The target is a PD(D/E)XK endonuclease domain-containing protein from Runella, possibly a single domain of it. Its binding site spans a face of beta strands and nearby loops, including the C-terminal tail.

Target sequence: MMAEFLMKGWNVAIPEVDIGDDIFVVKDEEGTLRKVQVKTSRGKATKKGYTAQFSASEFNLANIGPVVGHYVFIVRLDDDTWSKPVIIRQDVLNQMYEDGEVGSLAGKTIVFSFKYTQNGDKVICLKKDLSAFINDYVDFPQLVH

Starting 63-residue minibinder: SNPSFTPEEVASILIGLTMVLEDLRRKGKEKRVEEIIEALEEAENSLEFMALARRFIEEVRAQ

The two are predicted to dock like this:
């Protein structure tokens, strides 16, 4: 069952069924609702760096709607060590998926397999270099009183 | 006007909260996770939520 945080004028949801998947709804400075989905995965060490797999609903990814969405991907490397976040707008991620550049469909779920360099400064998914999305806060929502 | 939480601050808080809650669950500290979630659910607005979340992130990371 998905846990939801309800803020005044906002909906925040944390999916308890998928460990580490949190869904937040944030109202930005212009009053536009923004959906933020934080995906976590346990990294697997390789000779060249690390890999991690993330899942997303195909239906939800394609549902651009009026709510501006972001996906945030973070990898747990050790008990106390996490990767830098990869931050991608939902419409951008969906377009890359529809173009065949990222992700593989398994039933109703898209699996994204990320390959990081050892220092975490470069990340590739399938055919696409996603390194420009590392720490990409530019279009992330902000709050104004 | 100047924002109360910039884009980087909002992202850091949401990401940090996710990390902290996952770390607590992995260490078997479910009671602490439940306490944090209950406190966040009592926030009356997004500014209160973000301020509380930031405080919890700092408290857990300081331990």
């Amino acid at each position: 069952m998905m846990a939801e945080f309800l803020m005044k004028g906002w909906n925040v949801a944390i999916p308890e069924v998928d460990i580490g998947d949190d869904i937040f709804v944030v109202k930005d400075e212009e009053g536009t609702l923004r959906k933020v989905q934080v995906k976590t995965s346990r990294g697997k060490a390789t000779k060249k760096g690390y890999t991690a797999q993330f899942s997303a609903s195909e239906f939800n990814l394609a549902n651009i709607g009026p709510v501006v969405g972001h996906y945030v991907f973070i990898v747990r490397l050790d008990d106390d060590t996490w990767s830098k976040p990869v931050i991608i707008r939902q419409d951008v991620l969906n377009q890359m998926y529809e173009d065949g550049e990222v992700g593989s469909l398994a039933g109703k779920t898209i699996v994204f397999s990320f390959k990081y360099t050892q220092n975490g400064d470069k990340v590739i998914c399938l055919k696409k270099d996603l390194s420009a999305f590392i720490n990409d806060y530019v279009d992330f929502p902000q709050l104004v009183h | 006007s100047n924002p109360s939480f910039t884009p980087e601050e909002v992202a850091s808080i949401l990401i940090g909260l996710t990390m902290v809650l996952e770390d607590l669950r992995r260490k078997g500290k479910e009671k602490r996770v439940e306490e944090i979630i209950e406190a966040l659910e009592e926030a009356e607005n997004s500014l209160e939520f973000m301020a509380l979340a930031r405080r919890f992130i700092e408290e857990v990371r300081a331990q």

All structures and outcomes here come from prediction, not laboratory measurement. Each variant is built on and compared with the working design, initially the starting binder. Residues are the binder's unless attributed to the target.

## Variant 1

In short, P7->L/T18->L/I37->M likely makes binding much worse. The variant has no reliable pose. P7 lay against target F140 and Q142, while I37 had no stable contact. T18 hydrogen-bonded to target D22, which a leucine side chain cannot do, so that loss may contribute.

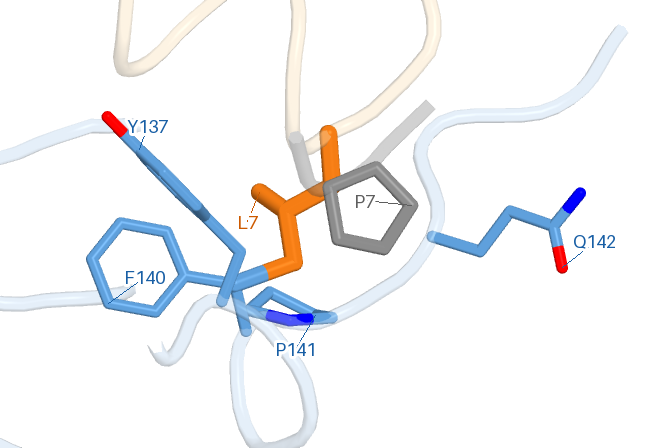
P7->L near target F140 and Q142, with the old side chain gray, the new one orange and target residues blue. In every panel, a dashed line is a polar contact in that particular model; the text counts only contacts that most of the models share.

## Variant 2

After E8->F/L14->K/E22->S, the binder is predicted to hold the target far more loosely, and its placement is uncertain. E8 touched target Y137, and E22 hydrogen-bonded to target T40. L14 sat on target F24 and V36, a hydrophobic patch that probably tolerates charged lysine poorly.

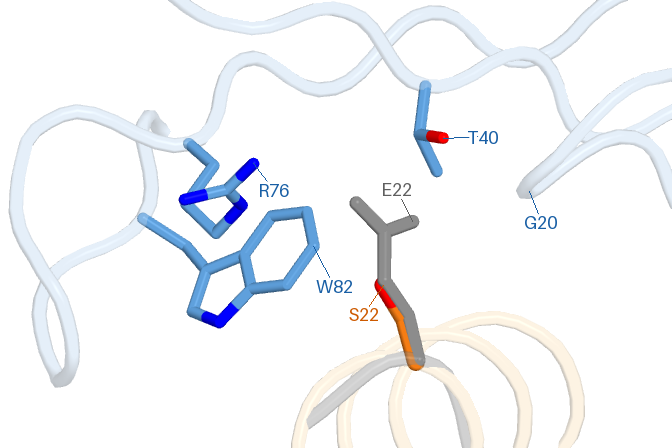
E22->S overlaid on the earlier pose, with target T40, R76 and W82.

## Variant 3

The binder bearing T18->E/I37->L/L47->F greatly underperforms the working design in prediction. Position 18 trades its hydrogen bond to target D22 for a like charge beside it, a plausible source of repulsion. The pose shifts: L37 reaches target F24, while F47 only grazes target L143, against which leucine had packed.

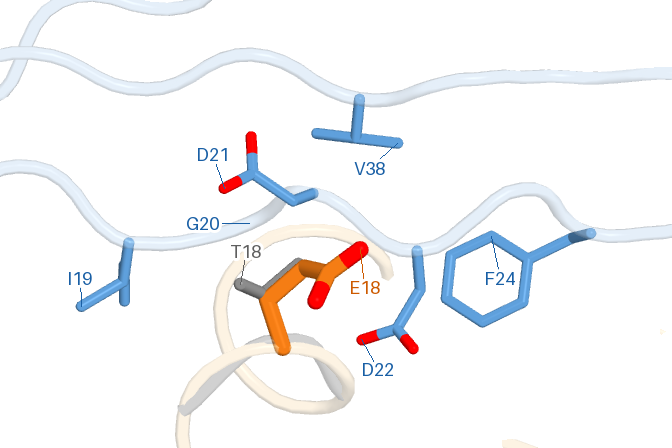
T18->E with target D22, F24 and V38, the old binder overlaid on the new pose.

## Variant 4

P7->R/L47->I alters the binder, and its modelled grip tightens. Like proline, R7 packs against target F140 and Q142, but it also hydrogen-bonds to Q142 and the backbone of target V138 and F140. These bonds, unavailable to proline, may explain the gain. I47 keeps target L143 but loses H145. Both mutations enter the working design.

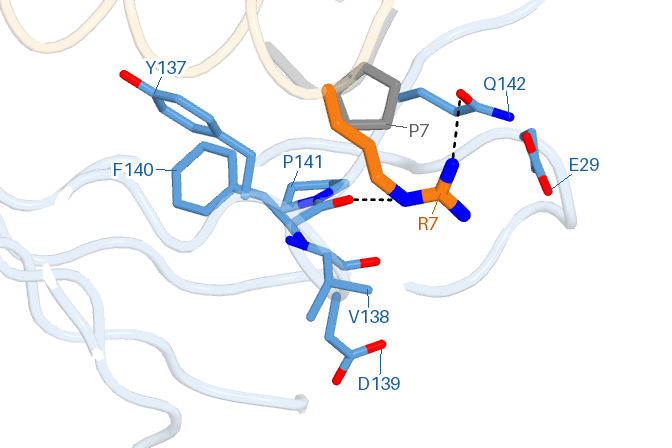
P7->R among target residues Y137 to Q142.

## Variant 5

Under E8->L/M19->Y/E44->Y, predicted binding is far worse, with no dependable pose. E8 rested on target Y137, and E44 was peripheral. Flexible M19 packed against target I74 and W82, where a rigid tyrosine ring may fit badly.

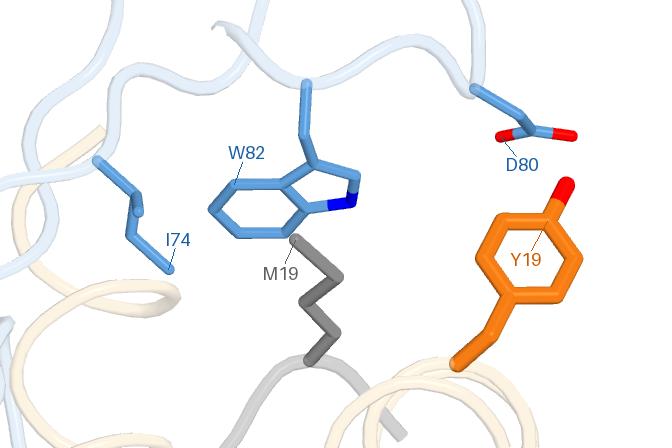
M19->Y overlaid on the earlier pose, with target I74, D80 and W82.

## Variant 6

For predicted binding, M19->K/R25->F is strongly detrimental. Again no clear pose emerges. R25 loses the setting in which it packed against target V17, and lysine would bring charge to target I74 and W82. Together with variant 5, this suggests that position 19 prefers a flexible, nonpolar side chain.

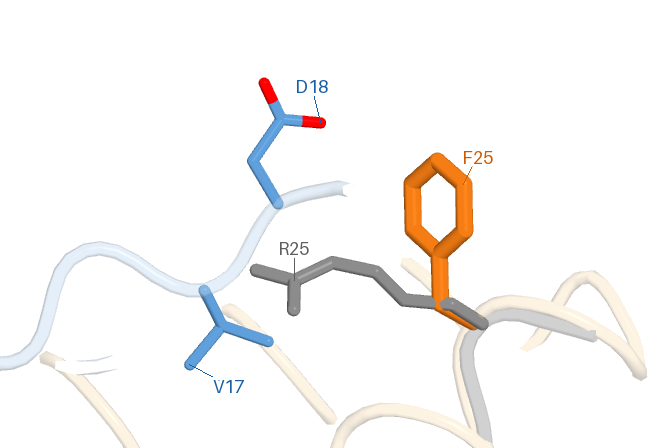
R25->F overlaid on the earlier pose, with target V17 and D18.

## Variant 7

The upshot of N2->G/F5->M/R26->N is likely worse binding. Position 2 remains marginal, and M5 preserves phenylalanine's packing and backbone hydrogen bond with target L143. The shorter, neutral N26 loses a salt bridge to target D80, which may outweigh relief from the like charge of target R76.

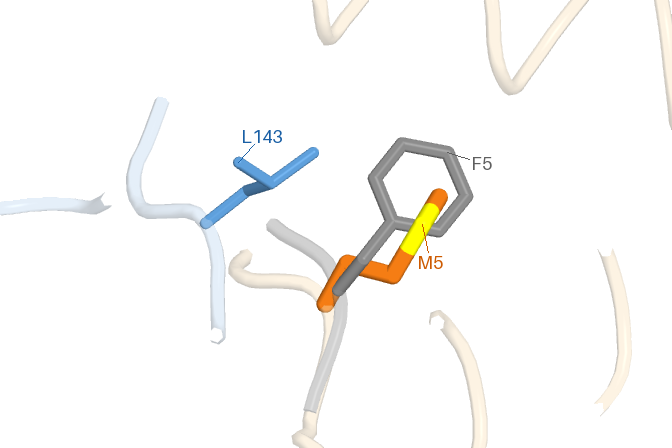
F5->M beside target L143.

## Variant 8

After E22->S/E41->K/S46->D, the binder is expected to hold the target more tightly. S22 keeps target W82 but gives up bonds to target T40 and R76. Position 41 moves from target I14 to target F5, and D46 retains the hydrogen bond to target K27's backbone. Binder K27 gains a salt bridge to target D80, a possible benefit, although D23 also approaches that acid. All three mutations are kept, so E22->S alone seems unlikely to explain variant 2.

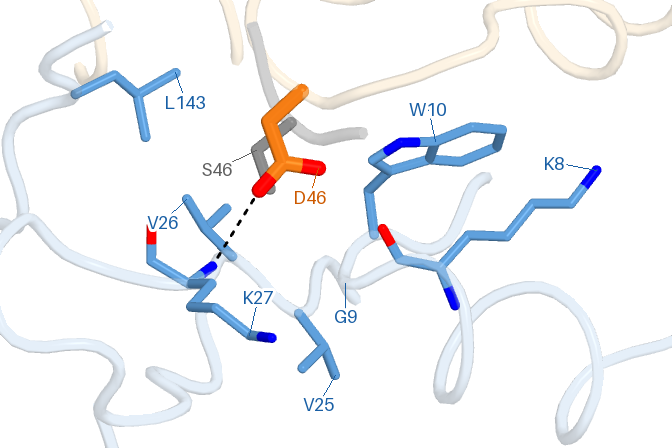
S46->D with target V26, K27 and L143.

## Variant 9

The binder carrying R7->H/E8->N/L14->M falls far below the working design in prediction and cannot be placed reliably. R7 by now formed a salt bridge with target E29, which shorter, mostly neutral histidine is unlikely to keep. E8's contact with target Y137 and L14's fit against target F24 and V36 may also suffer.

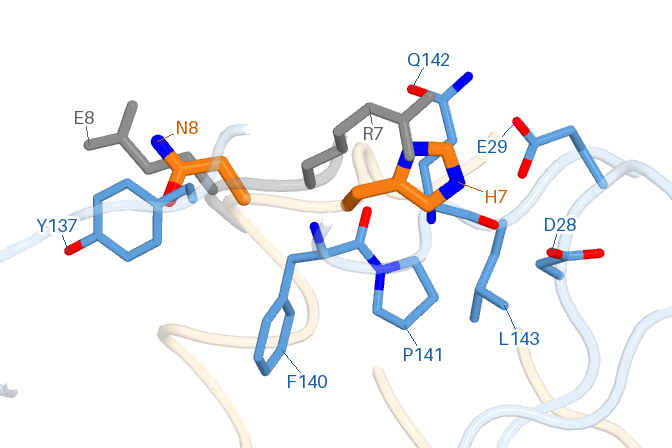
R7->H/E8->N overlaid on the earlier pose, with target E29, Y137 and F140.

## Variant 10

With R7->H/K41->N/F49->N, the computed grip loosens sharply. H7 still hydrogen-bonds to target F140's backbone but loses the E29 salt bridge, and N41 makes little contact. F49 covered target W10, V12 and F24, whereas polar N49 reaches only target M7. Binder K27 also loses target D80. Reduced hydrophobic packing and charge pairing could both matter.

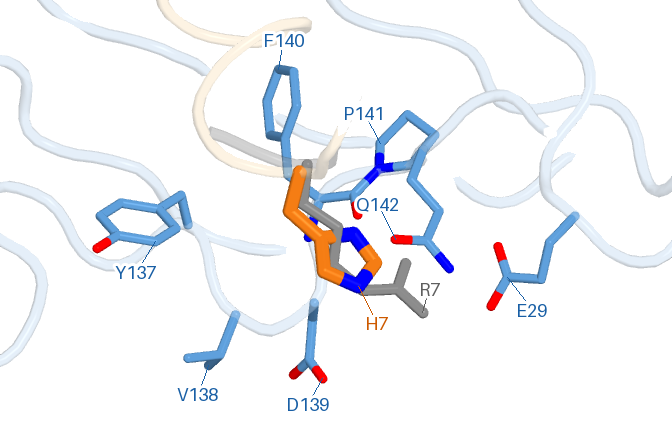
R7->H with target E29, F140 and Q142.

## Variant 11

Under L14->A/D46->E, modelled binding is worse. Alanine keeps target F24 but no longer reaches V36, presumably leaving the patch underfilled. E46 retains target L143 but loses the hydrogen bond to target K27's backbone, which both shorter residues, serine and aspartate, could make.

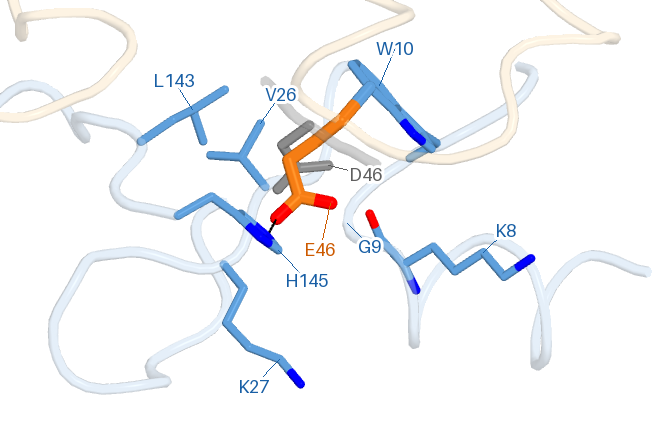
D46->E with target V26, K27 and L143.

## Variant 12

As far as binding goes, E8->D/K27->R/N45->L is predicted to be detrimental. D8 still touches target Y137, and position 45 stays peripheral. R27 keeps lysine's charge but not its salt bridge to target D80, suggesting that side-chain geometry matters here too.

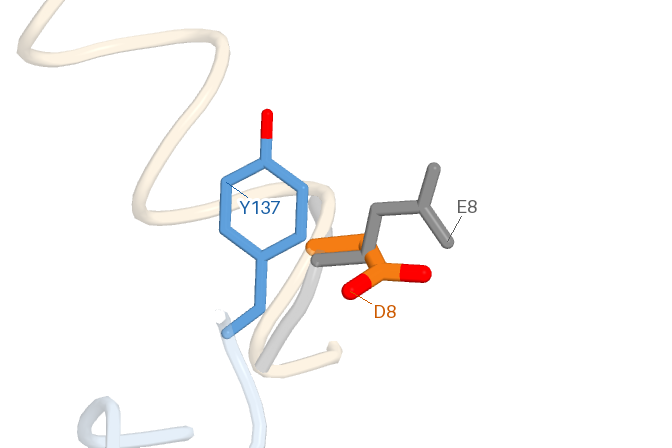
E8->D beside target Y137.

## Variant 13

In brief, E8->M/D46->T/F49->N likely weakens binding. M8 keeps target Y137. T46 hydrogen-bonds to the backbone of target N11 and V12 instead of K27, and N49 exchanges aromatic packing for a backbone bond to target A13. Binder K27 again loses target D80. The new bonds apparently do not compensate.

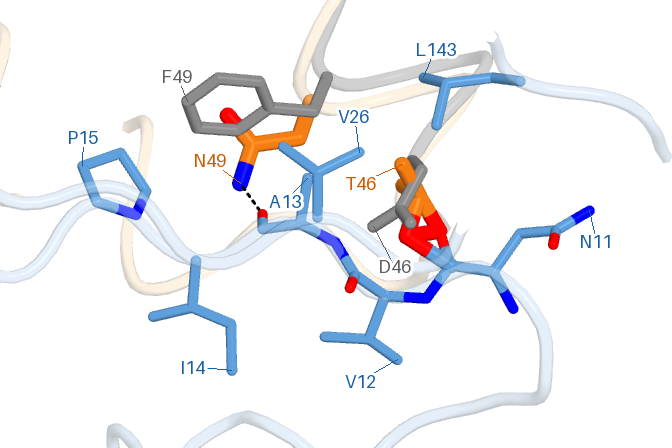
D46->T/F49->N with target N11, V12, A13 and L143.

## Variant 14

After L21->T/I37->T/E44->P, the predicted hold on the target is tighter. None of the old side chains had a stable target contact. T21 now packs against target W10, T37 brushes target M7 and W10, and P44, in a loop, remains unengaged. These modest changes do not clearly explain the gain. All three mutations are carried forward.

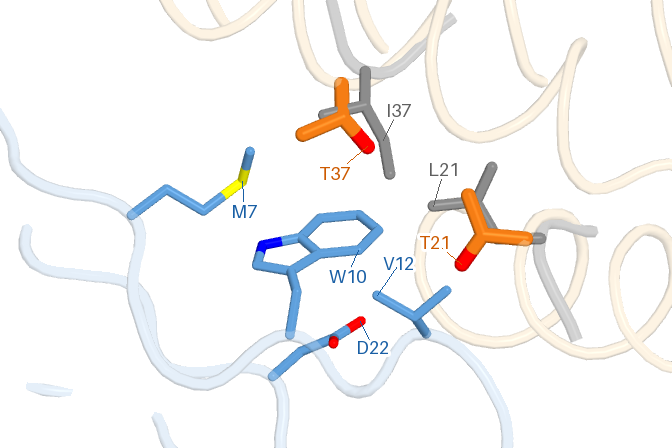
L21->T/I37->T with target M7, W10, V12 and D22.

## Variant 15

The binder bearing P3->G/S4->T/I15->F is predicted to underperform the working design. G3 loses packing against target Q142, and T4 touches target V144 but lacks serine's backbone hydrogen bond to L143. F15 adds target V38, I87 and F140 to isoleucine's V72, I74 and P85. The ring may crowd this patch, or the N-terminal losses may dominate.

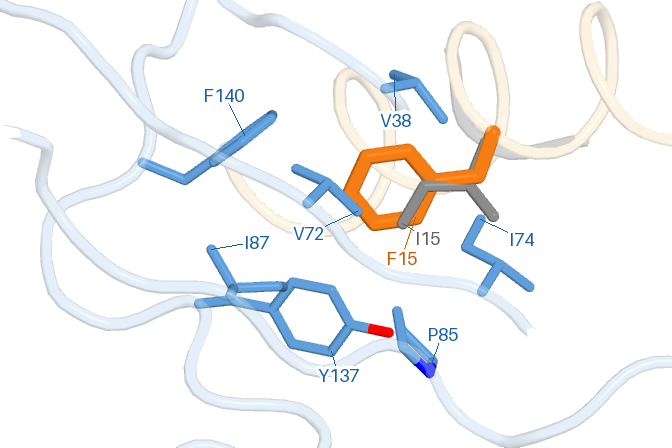
I15->F with target V38, V72, I74, P85, I87 and F140.

## Variant 16

T6->H/E8->W/L17->V greatly loosens the modelled grip. Position 6 remains marginal, and W8, like glutamate, contacts target Y137. The smaller V17 keeps target F24 but loses W10. The pose shifts and S4 loses its backbone bond to target L143, so the damage appears to extend beyond the mutated sites.

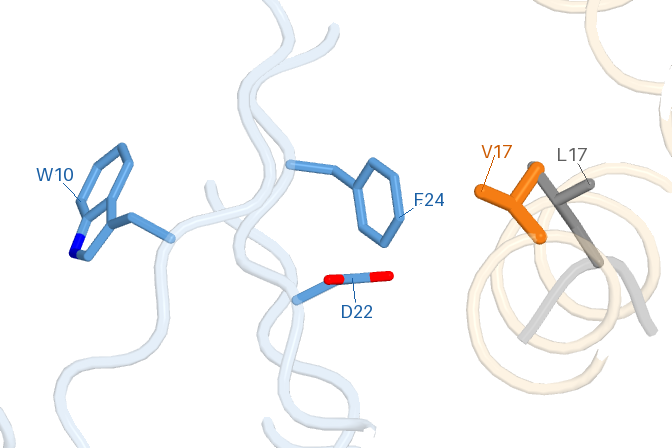
L17->V with target W10, D22 and F24.

## What the predictions favor

The best design is variant 14, which combines P7->R/L21->T/E22->S/I37->T/E41->K/E44->P/S46->D/L47->I. It has a confidently modelled interface and is predicted to bind far better than the starting binder.

Final sequence: SNPSFTREEVASILIGLTMVTSDLRRKGKEKRVEEITEALKEAPNDIEFMALARRFIEEVRAQ

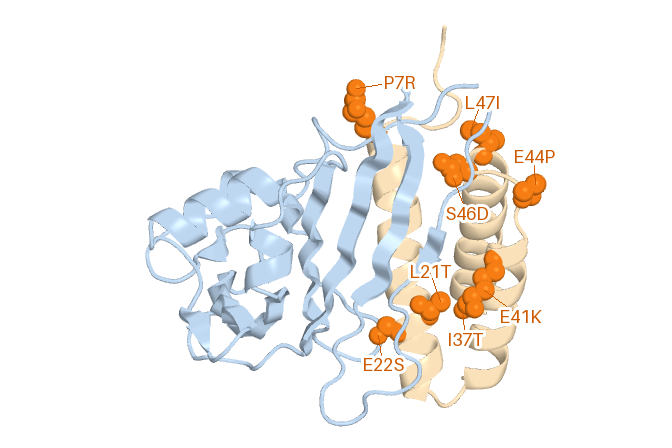
The final complex, with the target pale blue, the binder pale orange and side chains that differ from the start as orange spheres.

Because mutations were always combined, individual preferences are inferences. The predictions favor a nonpolar face on the first helix: L14 and L17 on target F24, I15 on target V72, I74 and P85, and M19 on target I74 and W82. From the third helix, aromatic F49 joins this face, while I47 and M50 cover target L143, whose backbone pairs with S4 and F5.

Around this core, they favor arginine at position 7 for target E29 and the F140 backbone, threonine at 18 for target D22, R26 and K27 for target D80, and a short hydrogen-bond acceptor at 46 for target K27's backbone. Small polar residues are accommodated at 21, 22 and 37.

They disfavor charge at 14 or 19, an acid at 18, aromatic rings at 15 or 19, and smaller side chains at 14, 17 or 49. Every variant replacing E8 also scores below its working design, although the contacts do not show why glutamate would be preferred.